# Tuning a minibinder against a DUF3024 protein

The target is a DUF3024 domain-containing protein from Actinomycetes.

Target sequence: MPVIPASTKTSLPQRLRARARANWPQLAAVHVRYQGQFAYVTVELTGGQQLPVMRLRYSGSAHRWSLATYRASNNSYEDQYWFSGTTEEALDFVCDVLISPITDWPHPSTEPSTPEGLVRFPR

Starting binder: NSEKEFEKLMEEILEFMKKNKDKLLSMMKNGGEDNAEVRRSVMKDYKKVRRPAFLVFKNLKEEDKEKIRKLLEENGLEELWPMLEKFIDLF

Folding the sequences together gives this model.
């Protein structure tokens, strides 16, 4: 129902990119697309792979958003009803759950001492 | 063997949930801004069990979700099942 203000559309990507630079070196870029009260966030990994990660729903405050996480298996967004927070908090959540395992996870038990079984993404 | 590994990993996840039970229930009931500190605390603690969660949930079959729900019930955590089920679906 409420429309995302133009000032919020300007600041939201800036905030997400600042948070990504500070906390998420696996990310090369953050892209935001707007539709109605929604902001759709796609991240680009340092290797060039682009991943949809979340949809944020505006409810009248630039500092409190509802979150839906991207579900690749059926190309849809799953509402996380327990979440209401800042865009930075939402980014941290989806990166921690969806991105960190890709970049930080070792291979199965026969894997060598290298801590990552996934392809490293250059910065 | 693989059942023992599942139980070992689930024990770590259950310990996280028990430790953070009241915070997790608060997050379910109060999705507003006043939960931000609680949410940050839970997510910081979650980082300790990220690997167990990934290993258990990544290839979890739908039929195996009932095993996890029963483990929650046995540990007094059944109220958290709706949240955990949605969380599992992220994987």
């Amino acid at each position: 129902m409420p429309v995302i203000p133009a000032s919020t559309k300007t600041s939201l990507p800036q905030r997400l990119r600042a948070r990504a630079r500070a906390n998420w070196p696996q990310l090369a870029a953050v892209h935001v697309r707007y539709q109605g009260q929604f902001a759709y966030v796609t991240v680009e990994l340092t290797g060039g792979q682009q991943l949809p990660v979340m949809r944020l729903r505006y409810s009248g405050s630039a500092h409190r958003w509802s979150l839906a996480t991207y579900r690749a298996s059926n190309n849809s967004y799953e509402d996380q009803y327990w979440f209401s927070g800042t865009t930075e908090e939402a980014l941290d959540f989806v990166c921690d759950v969806l991105i960190s395992p890709i970049t930080d996870w070792p291979h199965p038990s026969t894997e060598p001492s290298t801590p990552e079984g996934l392809v490293r993404f250059p910065r | 063997n693989s059942e023992k590994e599942f139980e070992k990993l689930m024990e770590e996840i259950l310990e996280f949930m028990k430790k953070n039970k009241d915070k997790l229930l608060s997050m379910m009931k109060n999705g507003g801004e006043d939960n931000a500190e609680v949410r940050r605390s839970v997510m910081k603690d979650y980082k300790k069990v990220r690997r167990p969660a990934f290993l258990v949930f990544k290839n979890l079959k739908e039929e195996d979700k009932e095993k996890i729900r029963k483990l929650l019930e046995e540990n007094g955590l059944e109220e958290l099942w709706p949240m955990l089920e949605k969380f599992i679906d992220l994987f």

Every structure and effect here comes from comparing computed models, and none is measured.

## Binder helices 1 and 2

The first candidate changes binder leucine 24 to phenylalanine. Leu24, in helix 1, has no consistent contact with the target. The change seems to leave predicted affinity about where it was, so the starting binder remains the parent sequence. Phe24 finds no partner either. Elsewhere, binder Lys47 leaves target Asp96 and binder Arg50 loses its hydrogen bond to target Ser100, at no evident cost.

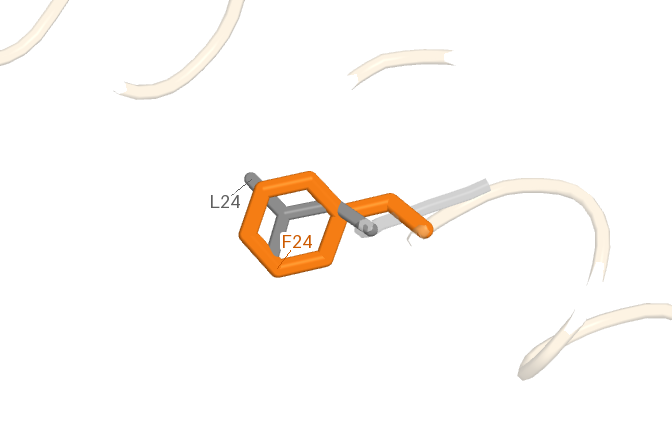
Leucine 24 to phenylalanine, with the old side chain gray and the new one orange; target residues, blue in close-ups, are too distant to appear here. In every panel, a dashed line is a polar contact in that particular model; only those that persist from model to model count as bonds in the text.

Next, binder arginine 40, which forms a salt bridge from helix 2 to target Glu89, changes to lysine. The predicted effect on binding is neutral, and arginine stays. Lys40 only grazes Glu89, so this bridge seems dispensable, perhaps because binder Arg39 also pairs with that glutamate.

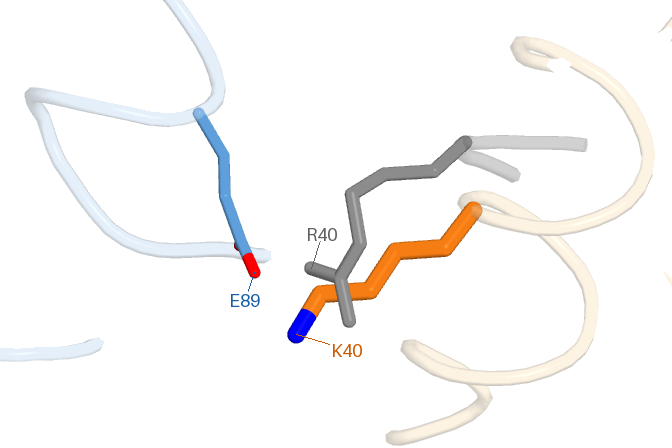
Arginine 40 to lysine, with target Glu89.

Further along helix 2, binder phenylalanine 54 changes to aspartate. Phe54 rests against target Pro101. This candidate is dropped, as it is predicted to bind worse. No reliable bound arrangement emerges, plausibly because a small, charged side chain cannot replace an aromatic face against proline.

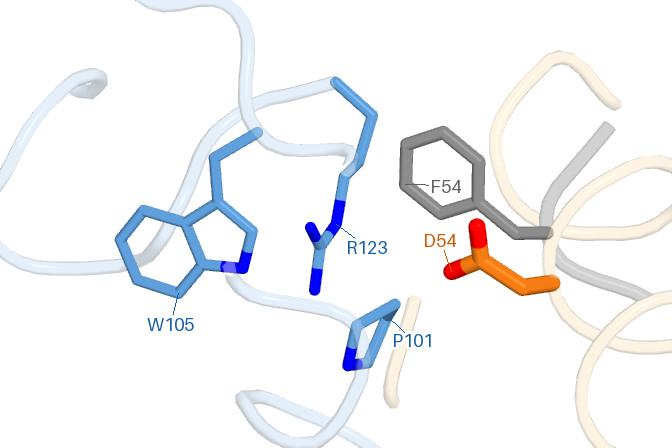
Phenylalanine 54 to aspartate, with target Pro101, Trp105 and Arg123.

## Around target Tyr81 and Trp82

Binder glycine 31, a loop residue that just brushes target Trp82, changes to leucine. Assessed against the target, the candidate shows essentially no change in computed affinity and is set aside. Leu31 lies against target Tyr81, but the contact apparently adds little.

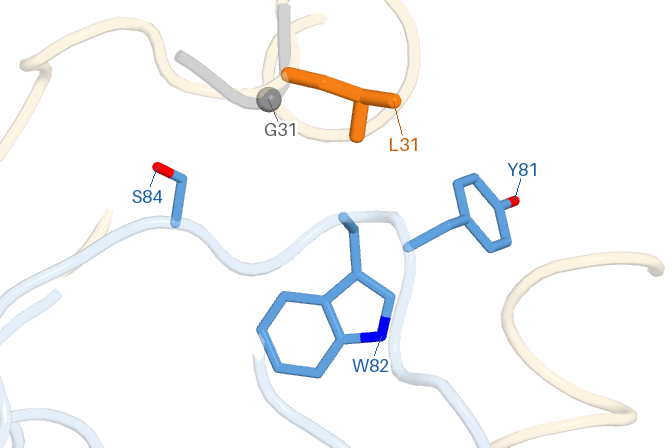
Glycine 31 to leucine, with target Tyr81, Trp82 and Ser84.

In helix 4, binder proline 82, which has no regular target partner, changes to phenylalanine. The modelled interaction is undisturbed, and the parent sequence stands. Phe82 also reaches target Tyr81, again suggesting that extra nonpolar contact with this ring is worth little.

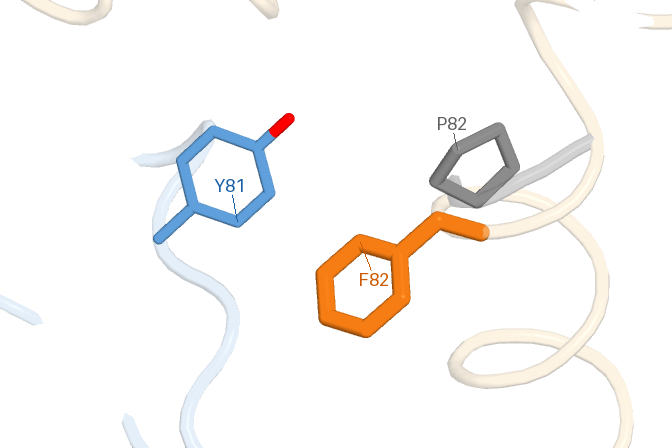
Proline 82 to phenylalanine, with target Tyr81.

## The target surface from Phe93 to Trp105

Changing binder phenylalanine 54 to leucine replaces the ring on target Pro101 with a branched hydrocarbon. With leucine, the predicted complex appears less stable than that of the parent sequence, so the change is discarded. The binder's placement becomes uncertain, suggesting that hydrophobicity alone is not enough here.

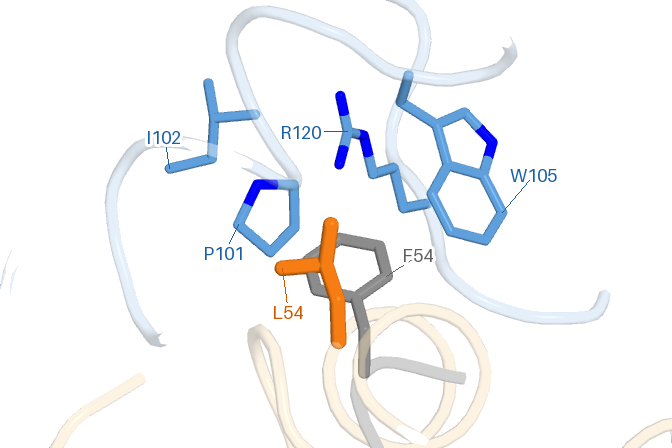
Phenylalanine 54 to leucine, with target Pro101, Ile102, Trp105 and Arg120.

Binder methionine 43, which extends from helix 2 onto target Phe93, changes to valine. This seems to leave predicted affinity lower, and methionine stays. The model settles on no dependable binding mode. Valine may be too short to reach Phe93, and its branching near the backbone suits helices less well.

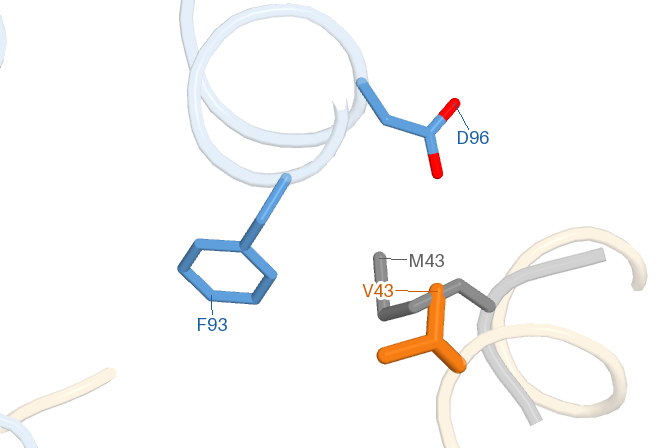
Methionine 43 to valine, with target Phe93 and Asp96.

Binder phenylalanine 54, the partner of target Pro101, now changes to methionine. The computed effect on binding is detrimental, and the parent sequence is retained. The new contacts cannot be read with confidence, but a flexible chain probably covers proline less well than a flat, rigid ring.

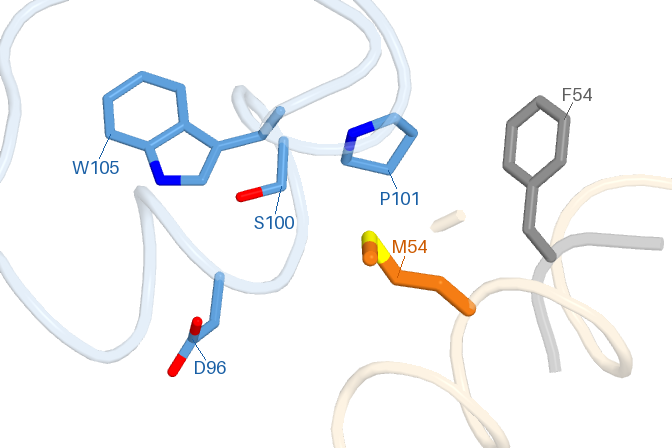
Phenylalanine 54 to methionine, with target Asp96, Ser100, Pro101 and Trp105.

The neighbouring binder leucine 55, which makes no lasting target contact, changes to phenylalanine. The prediction is no real gain and no real loss, so leucine stays. Phe55 meets target Trp105, a contact that may be too peripheral to matter.

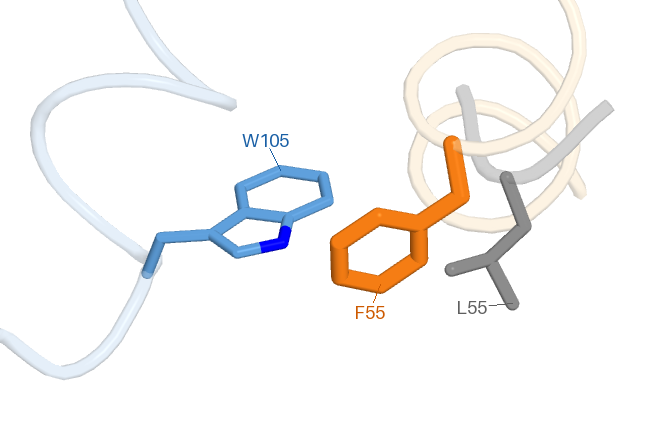
Leucine 55 to phenylalanine, with target Trp105.

In helix 4, binder phenylalanine 87 changes to alanine. Its ring sits against target Phe93 and Val97. Set against the target, this candidate shows a loss in predicted affinity and is dropped. It has no well-defined docking position, probably because a methyl group leaves a gap over this hydrophobic patch.

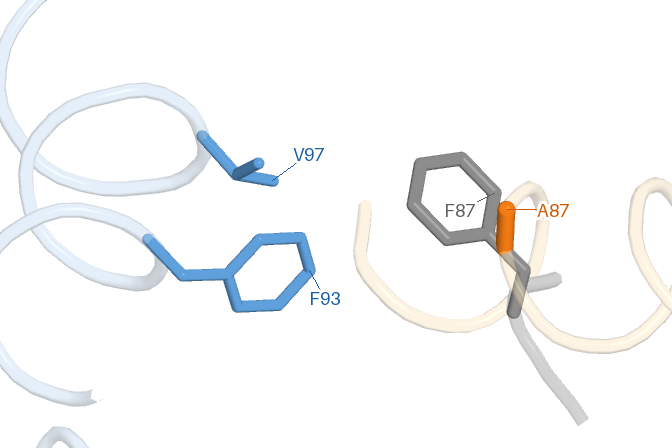
Phenylalanine 87 to alanine, with target Phe93 and Val97.

Back in helix 2, binder arginine 50 changes to isoleucine. On the target, Arg50 forms a salt bridge with Asp96, hydrogen-bonds to Ser100 and leans on Trp105. The change undermines the modelled interaction and is not kept. With no trustworthy bound structure, the cause is unclear: it could be the lost contacts, or the arrival of a branched, nonpolar group among polar neighbours.

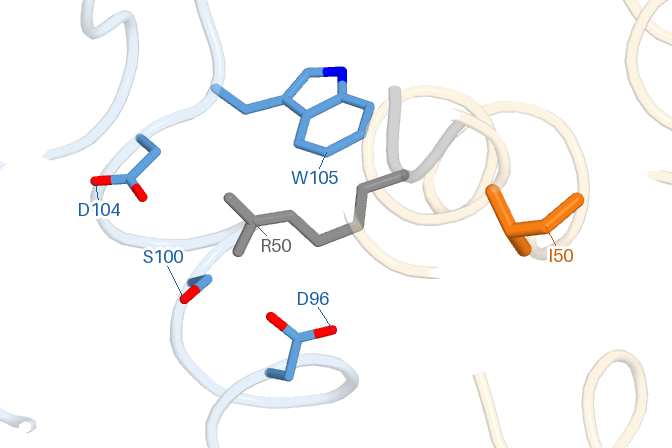
Arginine 50 to isoleucine, overlaid on the parent's pose, with target Asp96, Ser100, Asp104 and Trp105.

Changing binder phenylalanine 54 to arginine puts a long, positive side chain where the ring meets target Pro101. Carrying arginine, the computed complex appears less stable than the parent's, and Phe54 stays. Again the binder cannot be placed reliably. Acidic, basic and aliphatic replacements all fall short, which points to a need for the aromatic ring.

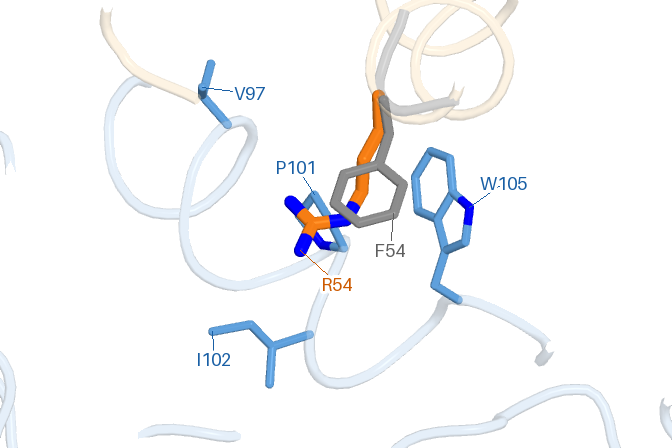
Phenylalanine 54 to arginine, overlaid on the parent's pose, with target Val97, Pro101, Ile102 and Trp105.

## Around target Arg71 and Glu78

Binder aspartate 89, in helix 4, changes to histidine. Asp89 lies against target Arg71 and forms a salt bridge with it. The change appears to leave predicted affinity far higher, and this candidate becomes the parent sequence.

His89 presses against and hydrogen-bonds to both target Arg71 and Glu78. Histidine can accept and donate hydrogen bonds, so it probably suits this oppositely charged pair better than aspartate, which would repel Glu78. Elsewhere, binder Lys86 gains a backbone hydrogen bond to target Gln80. Less favorably, binder Lys65 approaches the like-charged target Arg71, and binder Lys47 leaves target Asp96.

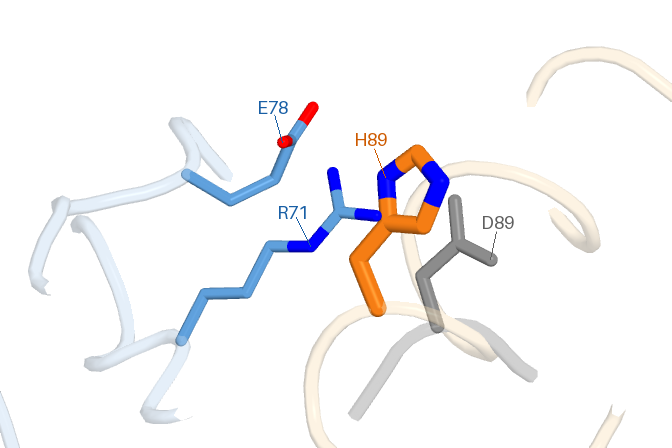
Aspartate 89 to histidine, with target Arg71 and Glu78.

On this parent, binder lysine 86 changes to methionine. Lys86 touches target Glu78 and Tyr81, with a salt bridge to the former and its backbone bond to Gln80. The predicted effect on binding is unfavorable, so lysine stays. Met86 rests on target Gln80 and Tyr81 but makes neither polar link, and nonpolar contact apparently cannot compensate.

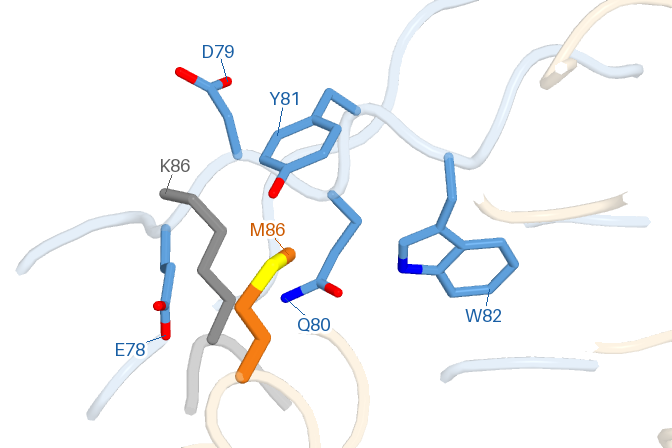
Lysine 86 to methionine, with target Glu78, Asp79, Gln80, Tyr81 and Trp82.

Binder histidine 89, which bridges target Arg71 and Glu78, changes to tryptophan. This one is dropped, with weaker binding expected. Trp89 still lies against Arg71, and binder Leu90 gains contact with target Leu98, but the hydrogen bonds from position 89 are gone. Polar fit seems to matter more here than ring size.

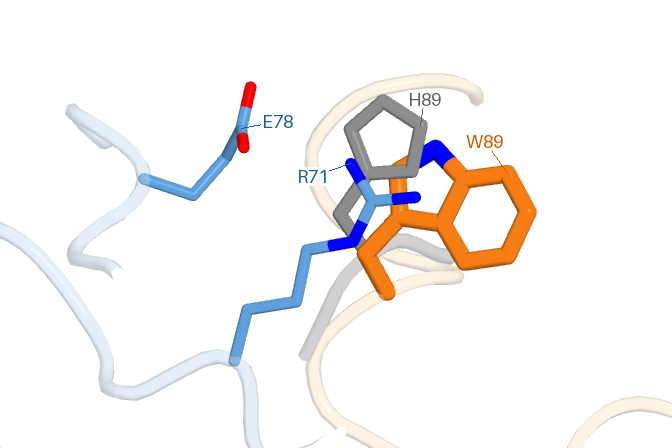
Histidine 89 to tryptophan, with target Arg71 and Glu78.

## The target loops at Pro101 and Trp82

Binder arginine 50 changes to asparagine. In the current parent, Arg50 forms salt bridges with target Asp96 and Asp104 and hydrogen-bonds to Ser100. Evaluated against the target, the candidate shows a gain in predicted affinity and becomes the parent sequence, with His89 retained.

Asn50 settles against target Pro101, binder Lys47 returns to target Asp96, and binder Arg51 leaves target Trp105. Arginine's salt bridges are evidently not essential. A compact, polar side chain may fit this spot better than either arginine or isoleucine, though the contacts do not fully explain the gain.

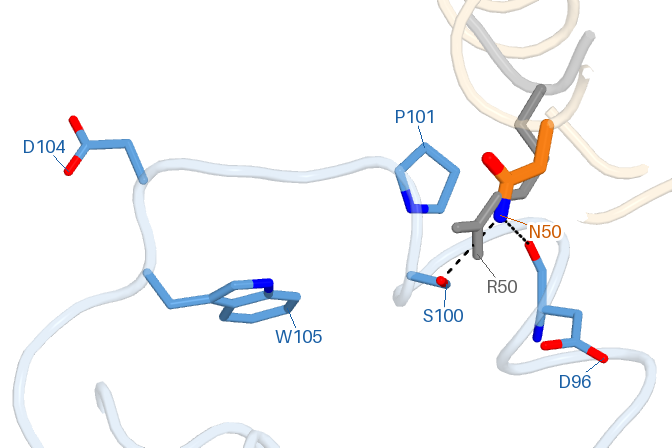
Arginine 50 to asparagine, with target Asp96, Ser100, Pro101, Asp104 and Trp105.

Binder glycine 31, now skimming target Tyr81 and Trp82, changes to tryptophan. With this change the modelled interaction is severely undermined, and glycine stays. No convincing bound arrangement is found. Since leucine is tolerated here in the starting binder, tryptophan's bulk is a likelier cause than the loss of glycine's flexibility.

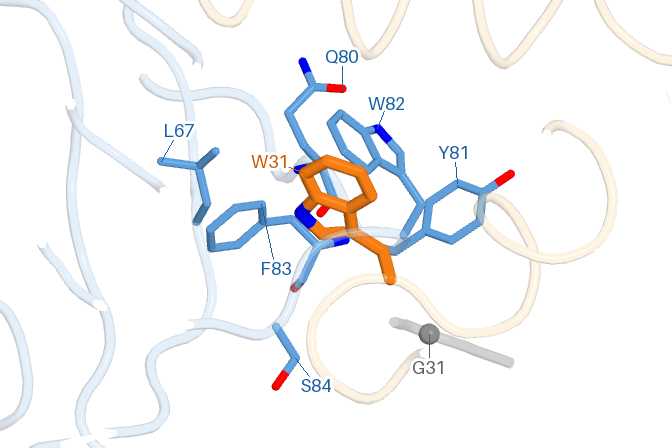
Glycine 31 to tryptophan, overlaid on the parent's pose, with target Leu67 and Gln80 through Ser84.

## The interface as a whole

The best design carries aspartate 89 to histidine and arginine 50 to asparagine. It is predicted to bind far better than the starting binder, and its interface is modelled with confidence.

Final binder: NSEKEFEKLMEEILEFMKKNKDKLLSMMKNGGEDNAEVRRSVMKDYKKVNRPAFLVFKNLKEEDKEKIRKLLEENGLEELWPMLEKFIHLF

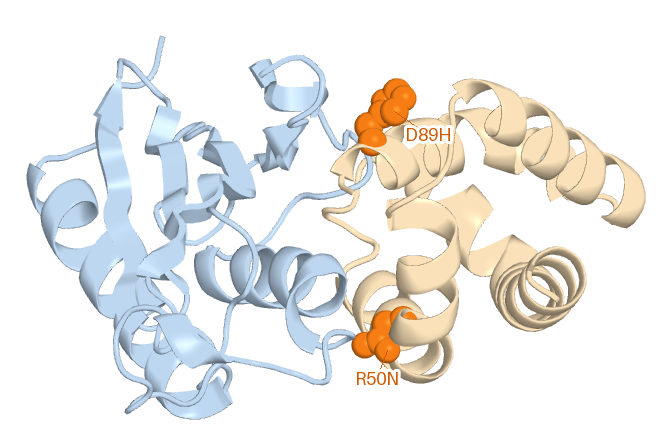
The final complex, with the target pale blue, the binder pale orange and the changed side chains, Asn50 and His89, as orange spheres.

The predictions favor a binder that covers the target's nonpolar surface, with Met43 on target Phe93, Phe87 on target Phe93 and Val97, and the aromatic Phe54 on target Pro101 and Ile102. Binder Met27, Arg39 and Met83 surround target Trp82, while binder Tyr46, Leu90 and Phe91 meet target Val97, although no candidate tests these positions.

At the polar sites, the models prefer binder histidine at 89 to hydrogen-bond with both target Arg71 and Glu78, lysine at 86 to pair with target Glu78, and a small, polar asparagine at 50 beside target Pro101. A salt bridge is not automatically the best choice, since both retained changes give one up.

In the binder, the predictions argue against shrinking positions 43 or 87, removing the ring at 54, and placing isoleucine at 50, methionine at 86 or tryptophan at 31 or 89. Extra hydrophobic contact with target Tyr81 or Trp105 brings no predicted benefit.